# Nanobody substitutions against adenosylmethionine decarboxylase

The target was adenosylmethionine decarboxylase from Rhodobacterales, an enzyme of polyamine biosynthesis.

Target sequence: MHYTPGTHILLDLHDAHHLNEVETIRKVMLDAAHEVGAHVVDQKFHVFGGGAGVTGVVLLRESHISIHTWPESCFAAVDIFLCGGLSADPAIDLMRRVLRAGRVEVTKVTRGQNRDTPAG

Starting nanobody (VHH): QVKLQESGGGLVQPGGSLRLSCASSVPLSDFTSMGWYRQAPGKQRELVAGINFVSLTKYADSVKGRFTISRDDAKNTVFLQMNSLTTEDTAVYYCNARMWEGVRLNGYWGQGTQVTVSS

Folding the sequences together gives this model.
């Protein structure tokens, strides 16, 4: 495998739903990986109990997707790290739609870019 | 157990239309993707049309502009509207859907429905 600069997408999902439903969260995370053309190699999800939310990760051949939810605040933090050739847009749309987020804030960070390359 | 059941096949004249239905025993939201494939005698099964969660569709070049895939989540049903049919469209049409089991993306198939286009 050859390293290329990648994009780290941070999603803040506000007024979101289904945030204590581990099977819903697992499915949307796996589906997001599929929609961006990534290959899933492993997954791990933990339910905190008492309605306190879910944390989880989907491991990809060259990257990952992760989530942490706070049902009591209707908030989820998602990160999507993809190889430079893959777009996260399908995953962002899927997460928003499935978790019914009222507002989504997206931050993009280029990882491994050389000095003087503009941040995208 | 996931079950997919096709219907709507039959005999039709060239230039005619048919609408295929695929009823699912589980909510369509459980699937990652759904689609229609076809297999003519002596040929490999080929993708005809696919649809995913965000209703993004794709079509085989041979059917673009003539066929339309759609879904109705309330009815747990996927449709294939087939217009301007030709004899080259004669095949058994299969419904397919994919769902995660662990990290494996499993495919499910219906029994197939025959479409025959002839004079």
């Amino acid at each position: 495998m050859h390293y290329t600069p990648g994009t780290h997408i941070l999603l803040d999902l506000h007024d979101a739903h289904h945030l204590n439903e581990v099977e819903t969260i697992r499915k949307v995370m796996l589906d997001a990986a599929h929609e961006v053309g990534a290959h899933v190699v492993d997954q791990k999800f933990h339910v905190f109990g008492g309605g306190a939310g879910v944390t989880g990760v989907v491991l990809l051949r060259e990257s990952h997707i992760s989530i942490h939810t706070w049902p009591e605040s209707c908030f989820a933090a998602v990160d999507i790290f993809l190889c430079g050739g893959l777009s996260a847009d399908p995953a962002i749309d899927l997460m928003r739609r499935v978790l019914r987020a009222g507002r989504v804030e997206v931050t993009k960070v280029t990882r491994g870019q050389n000095r003087d390359t503009p941040a995208g | 157990q996931v079950k997919l059941q096709e219907s709507g096949g039959g005999l039709v004249q060239p230039g005619g239309s048919l609408r295929l239905s695929c009823a699912s025993s589980v909510p369509l939201s459980d699937f990652t993707s759904m689609g229609w494939y076809r297999q003519a005698p002596g040929k490999q099964r080929e993708l005809v049309a696919g649809i995913n969660f965000v209703s993004l569709t794709k079509y085989a070049d041979s059917v673009k502009g003539r066929f339309t895939i759609s879904r109705d989540d309330a009815k747990n049903t996927v449709f294939l509207q087939m217009n301007s049919l030709t004899t080259e469209d004669t095949a058994v049409y299969y419904c397919n859907a994919r769902m995660w089991e662990g990290v494996r993306l499993n495919g499910y198939w219906g029994q197939g429905t025959q479409v025959t286009v002839s004079s």

The site spanned helical target residues, including Lys27, Leu30, Asp31, His34 and Leu94, and a loop and strand running from Val40 to Gln43. Numbering is sequential along each chain and follows no antibody scheme. The binder's CDR1 lay against target Lys27, Asp31 and His34, CDR2 against Asp31 and Leu94, and CDR3 reached from that first helix to the strand.

All structures and changes in binding were computational predictions, not laboratory measurements. Each design was built on the running best and compared with it.

## Design 1: F53D+W100V

The predicted effect of F53D+W100V on affinity was detrimental. Binder Phe53 in CDR2 had rested on target Asp31 and Leu94, while Trp100 in CDR3 had covered target Leu30 and Val40 and hydrogen-bonded to Asp31. The variant could not be placed reliably. Losing two aromatic rings probably cost buried surface, but their contributions could not be separated.

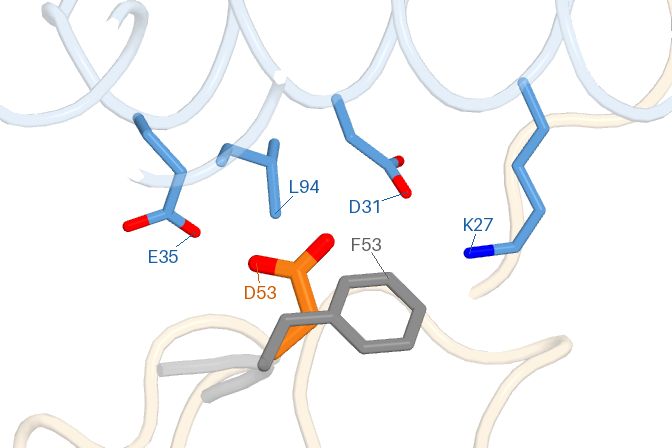
F53D overlaid on the earlier pose, with the old side chain gray, the new one orange, and target Lys27, Asp31, Glu35 and Leu94 blue. Throughout, dashed lines are the polar contacts of just the one model drawn; the text goes by what most predictions agree on, which may be fewer bonds.

## Design 2: S55Y+W100R

In this binder, S55Y+W100R was predicted to reduce binding. Binder Ser55 had made no consistent contact, and the variant had no dependable binding mode. Arginine could in principle pair with target Asp31, but may have replaced the indole poorly over target Leu30 and Val40. The tyrosine could also have contributed.

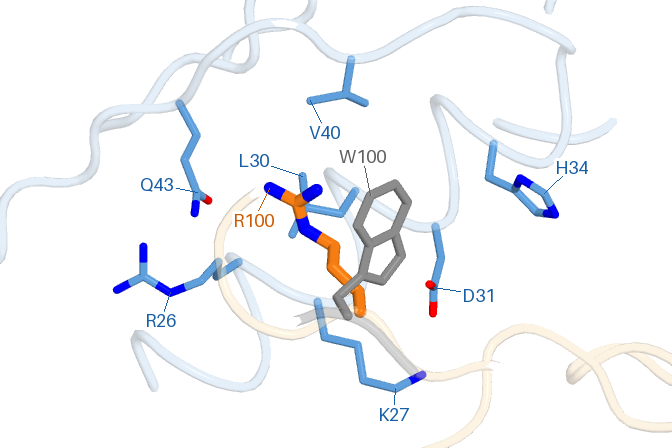
W100R overlaid on the earlier pose, near target Leu30, Asp31, His34 and Val40.

## Design 3: G102N

After G102N, the predicted affinity for the target was higher. Binder Gly102 in CDR3 had only grazed target Leu30 and Gln43. Asparagine made two hydrogen bonds to Gln43, one involving backbone, which plausibly secured the loop against the strand. This design became the running best.

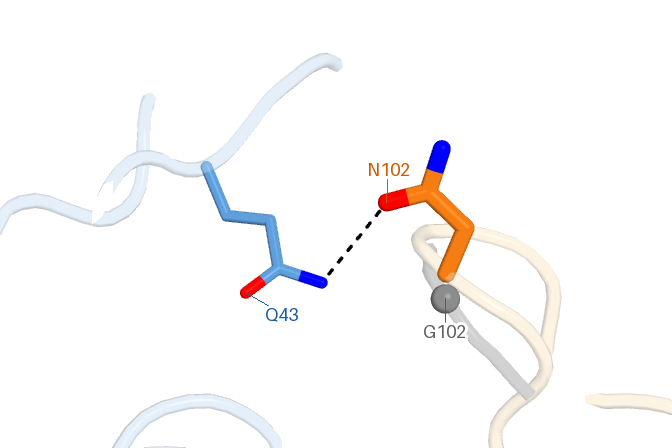
G102N beside target Gln43.

## Design 4: V103N

The modelled effect of V103N was strongly detrimental. Binder Val103 had nestled against target Val40, Val41, Asp42 and Gln43, and no reliable complex emerged without it. An amide is costlier to remove from water than valine's methyl groups, which may explain the loss.

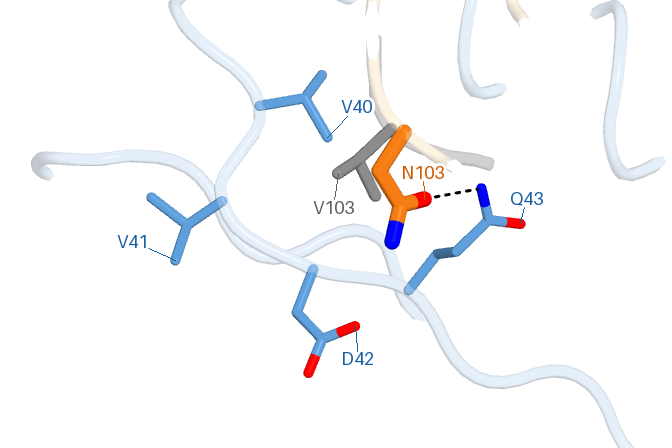
V103N beside target Val40, Val41, Asp42 and Gln43.

## Design 5: V103R

V103R was predicted to reduce binding sharply. Valine's fit against target Val40 to Gln43 gave way to an uncertain placement. Although target Asp42 offered an opposite charge, the position seemed better suited to a compact, nonpolar side chain.

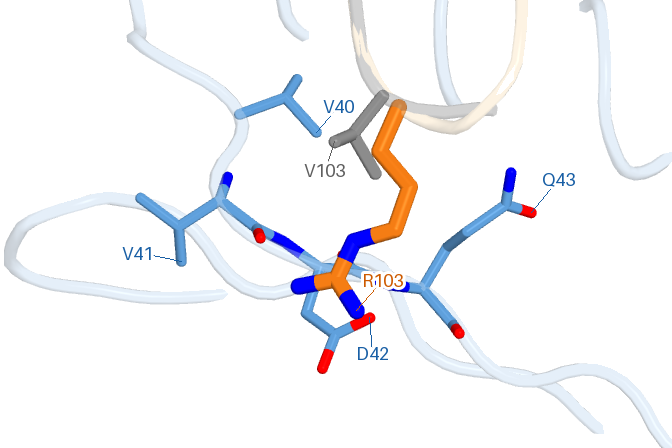
V103R overlaid on the earlier pose, along target Val40 to Gln43.

## Design 6: G107Y

After G107Y, the computed affinity was much higher. Binder Gly107 in CDR3 had lacked a steady partner, whereas tyrosine reached target His34 with a hydrogen bond. Binder Phe53 also shifted from target Asp31 and Leu94 to Thr24, Lys27 and Val28. The gain may have come from the new bond, the reseated ring or both. G107Y joined G102N in the running best.

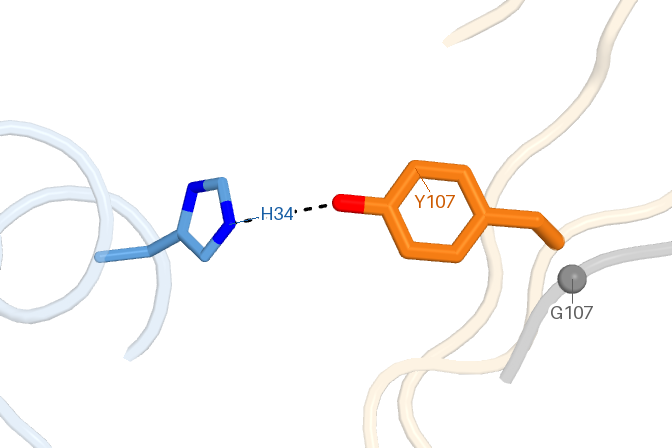
G107Y beside target His34.

## Design 7: V103N

On the new running best, the expected effect of V103N was again strongly detrimental. Valine had still lain along target Val40 to Gln43, and the variant could not be positioned with confidence. Binder Tyr107 evidently did not compensate.

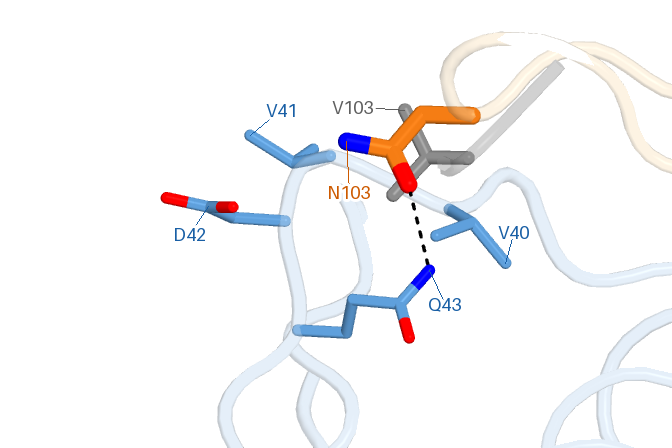
V103N with target Val40, Val41, Asp42 and Gln43.

## Design 8: W100L

In this binder, W100L greatly reduced predicted binding. Binder Trp100 had pressed against target Leu30 and His34 and hydrogen-bonded to Asp31, while leucine yielded no convincing complex. This single substitution suggested that hydrophobicity alone was insufficient, since leucine lacks both the broad ring and the NH donor of tryptophan.

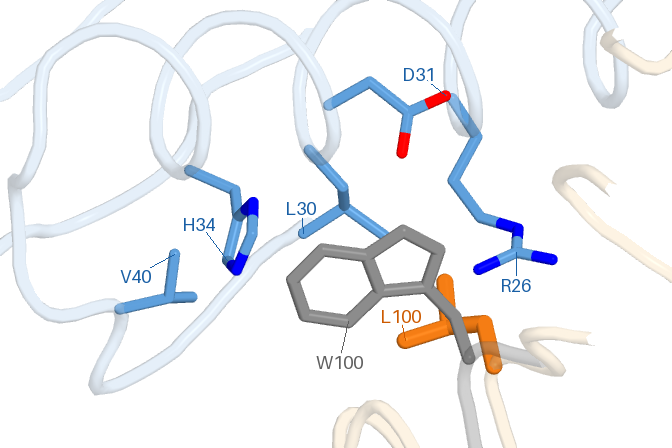
W100L overlaid on the earlier pose, near target Leu30, Asp31, His34 and Val40.

## Design 9: F31I+N102Y

After F31I+N102Y, the modelled affinity was much lower. Binder Phe31 had lightly touched target Lys27, and binder Asn102 had hydrogen-bonded to target Gln43. The variant's placement was unresolved. A reshaped CDR1 or excess bulk beside Gln43 could have been responsible, but neither substitution was tested alone.

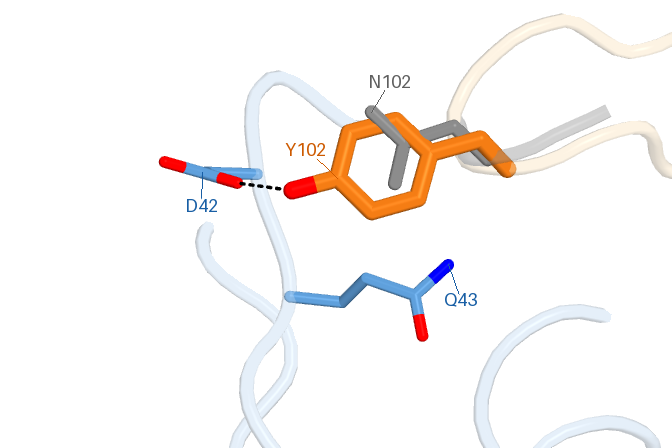
N102Y beside target Asp42 and Gln43.

## Design 10: D30L+M99R

The predicted effect of D30L+M99R was beneficial. Binder position 30 only brushed target Lys27 before and after, and binder position 99 had no steady contact in either form. Binder Asn102 exchanged its side-chain hydrogen bond to target Gln43 for a backbone one, and binder Tyr107 lost its bond to target His34. These contacts did not explain the gain. Both substitutions were carried into the running best.

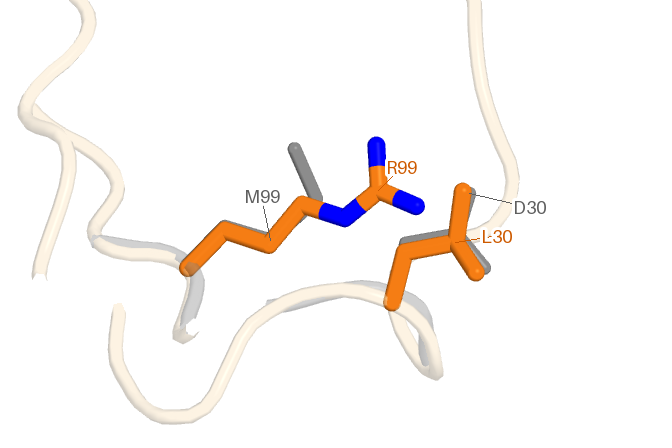
D30L+M99R, with no target residue close enough to be drawn.

## Design 11: N52H

N52H was predicted to reduce binding. Binder Asn52 in CDR2 had skimmed target Leu94 and Val98. Histidine gained a hydrogen bond to target Asp31, but neighboring binder Phe53 lost its packing against target Val28 and Val98. That nonpolar contact was probably worth more than the added bond.

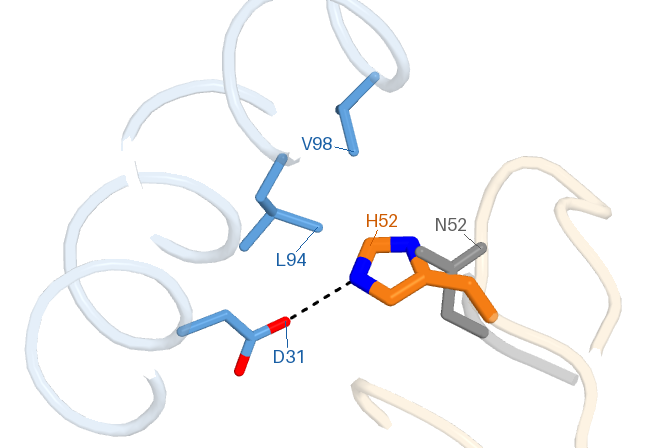
N52H among target Asp31, Leu94 and Val98.

## Design 12: L30M

After L30M, the computed affinity was about the same. Binder Leu30 had made marginal contact with target Lys27, and methionine made no steady contact, consistent with a peripheral position. The running best kept leucine.

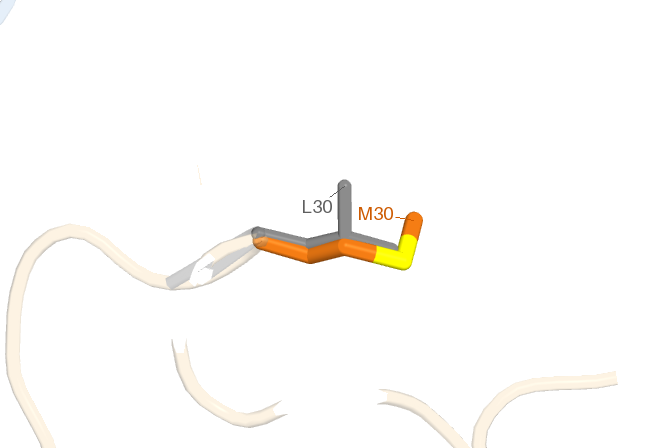
L30M, with no target residue near enough to show.

## Design 13: S29R+F53R

The modelled effect of S29R+F53R was strongly detrimental. Binder Ser29 had made a backbone hydrogen bond to target Lys27, and binder Phe53 had sat among target Thr24, Lys27, Val28 and Val98. No trustworthy pose remained. Positive charge near Lys27 and the two valines was a plausible cause, though either arginine could have been at fault.

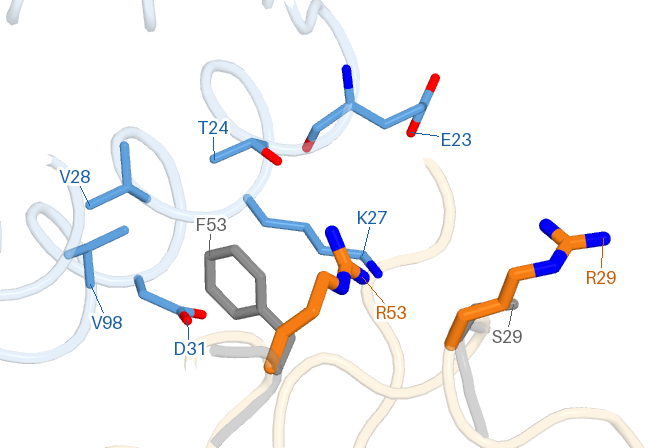
S29R+F53R overlaid on the earlier pose, near target Thr24, Lys27, Val28 and Val98.

## Design 14: L56D

In this binder, L56D reduced predicted binding. Binder Leu56 in CDR2 had leaned on target Arg97 and Val98. Aspartate formed a salt bridge with Arg97 instead, and binder Asn102 gained a hydrogen bond to target Gln43. Ion pairs compete with hydration, and these polar gains apparently did not repay the lost packing.

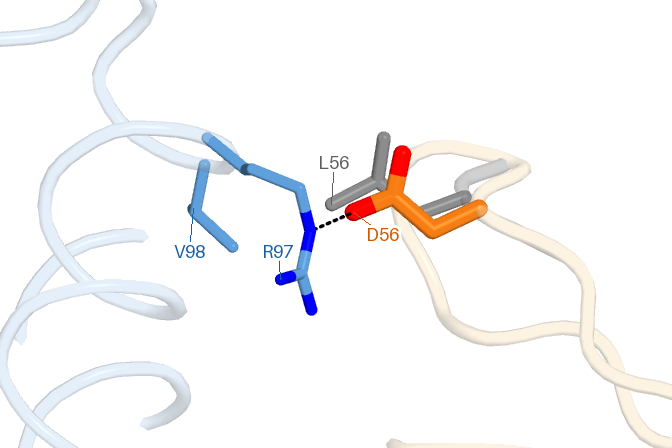
L56D beside target Arg97 and Val98.

## Design 15: N52D

After N52D, the expected affinity was lower. The faint contacts of binder Asn52 with target Leu94 and Val98 disappeared, and binder Leu56 came off Val98. As with histidine, replacing this asparagine disturbed a neighbor's packing, suggesting that it helped to position CDR2.

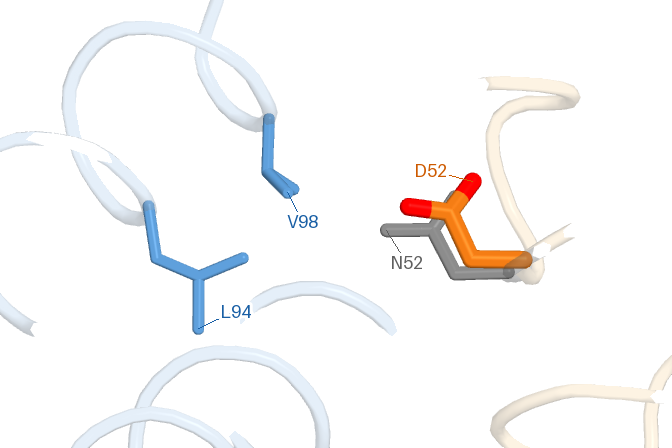
N52D near target Leu94 and Val98.

## Design 16: N102H

No appreciable effect on affinity was predicted for N102H. Histidine preserved the backbone hydrogen bond to target Gln43, suggesting that this contact did not specifically require asparagine. The running best retained Asn102.

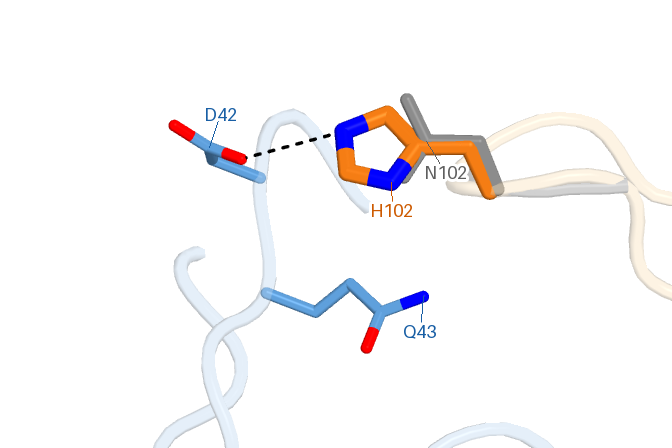
N102H beside target Asp42 and Gln43.

## Design 17: T32A

T32A was predicted to weaken binding. Binder Thr32 in CDR1 had both packed against target Asp31 and hydrogen-bonded to it, whereas alanine scarcely reached target Lys27 and Asp31. Removing the hydroxyl and a methyl group likely accounted for the decline.

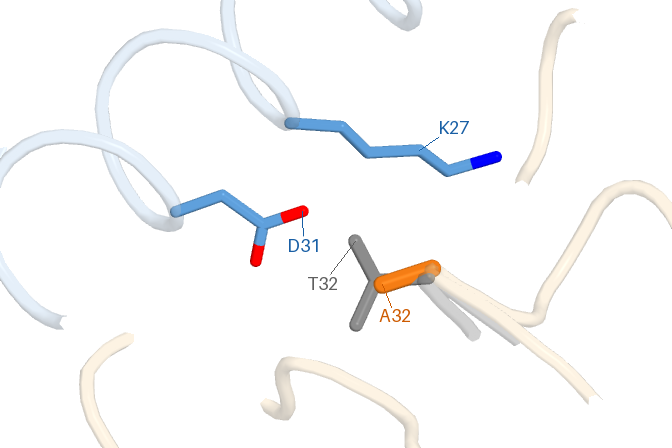
T32A beside target Lys27 and Asp31.

## Design 18: V54L+V103N

After V54L+V103N, the modelled affinity was lower. Binder position 54 moved from target Val98 to His18, and binder Phe53 lost its contact with target Val28. This time binder Asn103 stayed against target Val40 to Asp42, hydrogen-bonding to the Val41 backbone and to Gln43, while binder Tyr107 regained its bond to target His34. Asparagine could therefore fit, but the added bonds seemingly failed to offset burial of its amide, the altered CDR2 packing or both.

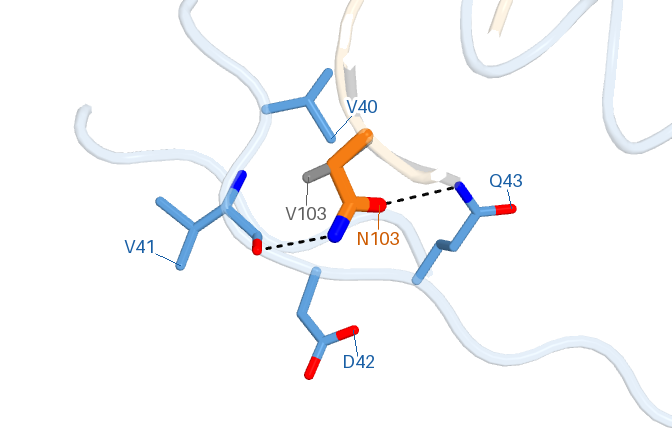
V103N along target Val40 to Gln43.

## Design 19: F53E+W100I

The computed effect of F53E+W100I was strongly detrimental. Binder Phe53 had contacted target Thr24, Lys27, Val28 and Val98, while binder Trp100 had covered target Leu30, His34 and Val40 and bonded to Asp31. The variant had no reliable placement, plausibly because both aromatic anchors were gone.

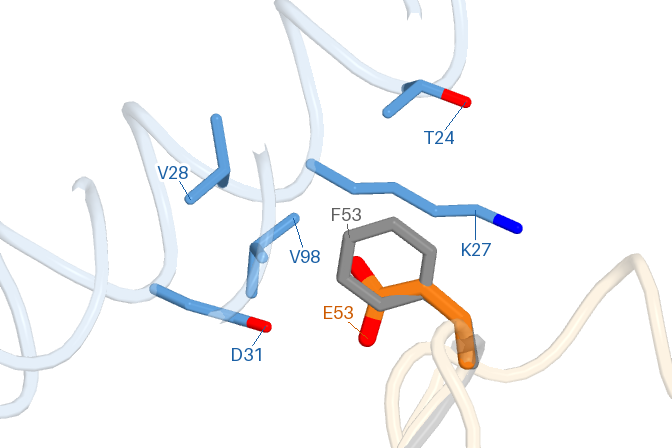
F53E overlaid on the earlier pose, near target Thr24, Lys27, Val28 and Val98.

## Overall best: D30L+M99R+G102N+G107Y

Design 10 was the overall best, with a confidently modelled interface and far better predicted binding than the starting nanobody.

Final sequence: QVKLQESGGGLVQPGGSLRLSCASSVPLSLFTSMGWYRQAPGKQRELVAGINFVSLTKYADSVKGRFTISRDDAKNTVFLQMNSLTTEDTAVYYCNARRWENVRLNYYWGQGTQVTVSS

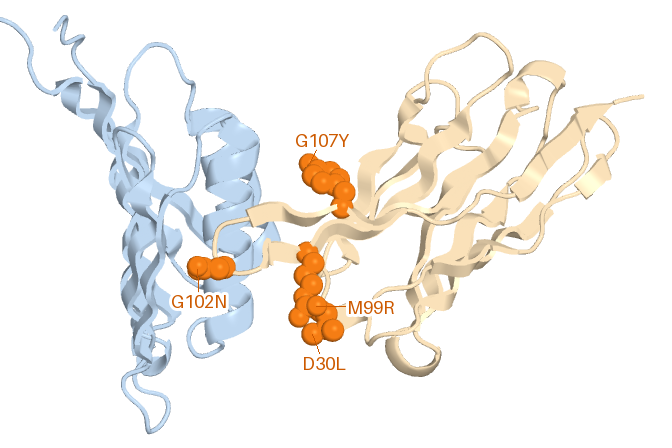
The whole final complex, with the target pale blue, the binder pale orange and the side chains of D30L+M99R+G102N+G107Y as orange spheres.

## What the target wants from a binder

In CDR3, the predictions favored tryptophan at binder position 100, covering target Leu30, His34 and Val40 while bonding to Asp31, and compact, nonpolar valine at 103 against the strand. Asparagine or histidine at binder position 102 supported a backbone bond to target Gln43. Tyrosine at 107 gave the one large gain, although its bond to target His34 did not persist.

In CDR2, they favored nonpolar Phe53, Val54 and Leu56 around target Val98, with Asn52 retained beside them, though positions 53 and 54 were never changed alone. In CDR1, they favored Thr32 as a hydrogen-bond partner for target Asp31, with binder Ser29 and Phe31 making backbone bonds to target Lys27. Binder Leu30 and Arg99 helped as a pair, for reasons that remained unclear.

The predictions argued against replacing binder Trp100, putting asparagine or arginine at 103, and adding charge to the CDR2 face. Designs that gained a hydrogen bond or salt bridge while giving up packing on target Val28 or Val98 were consistently predicted to bind less well.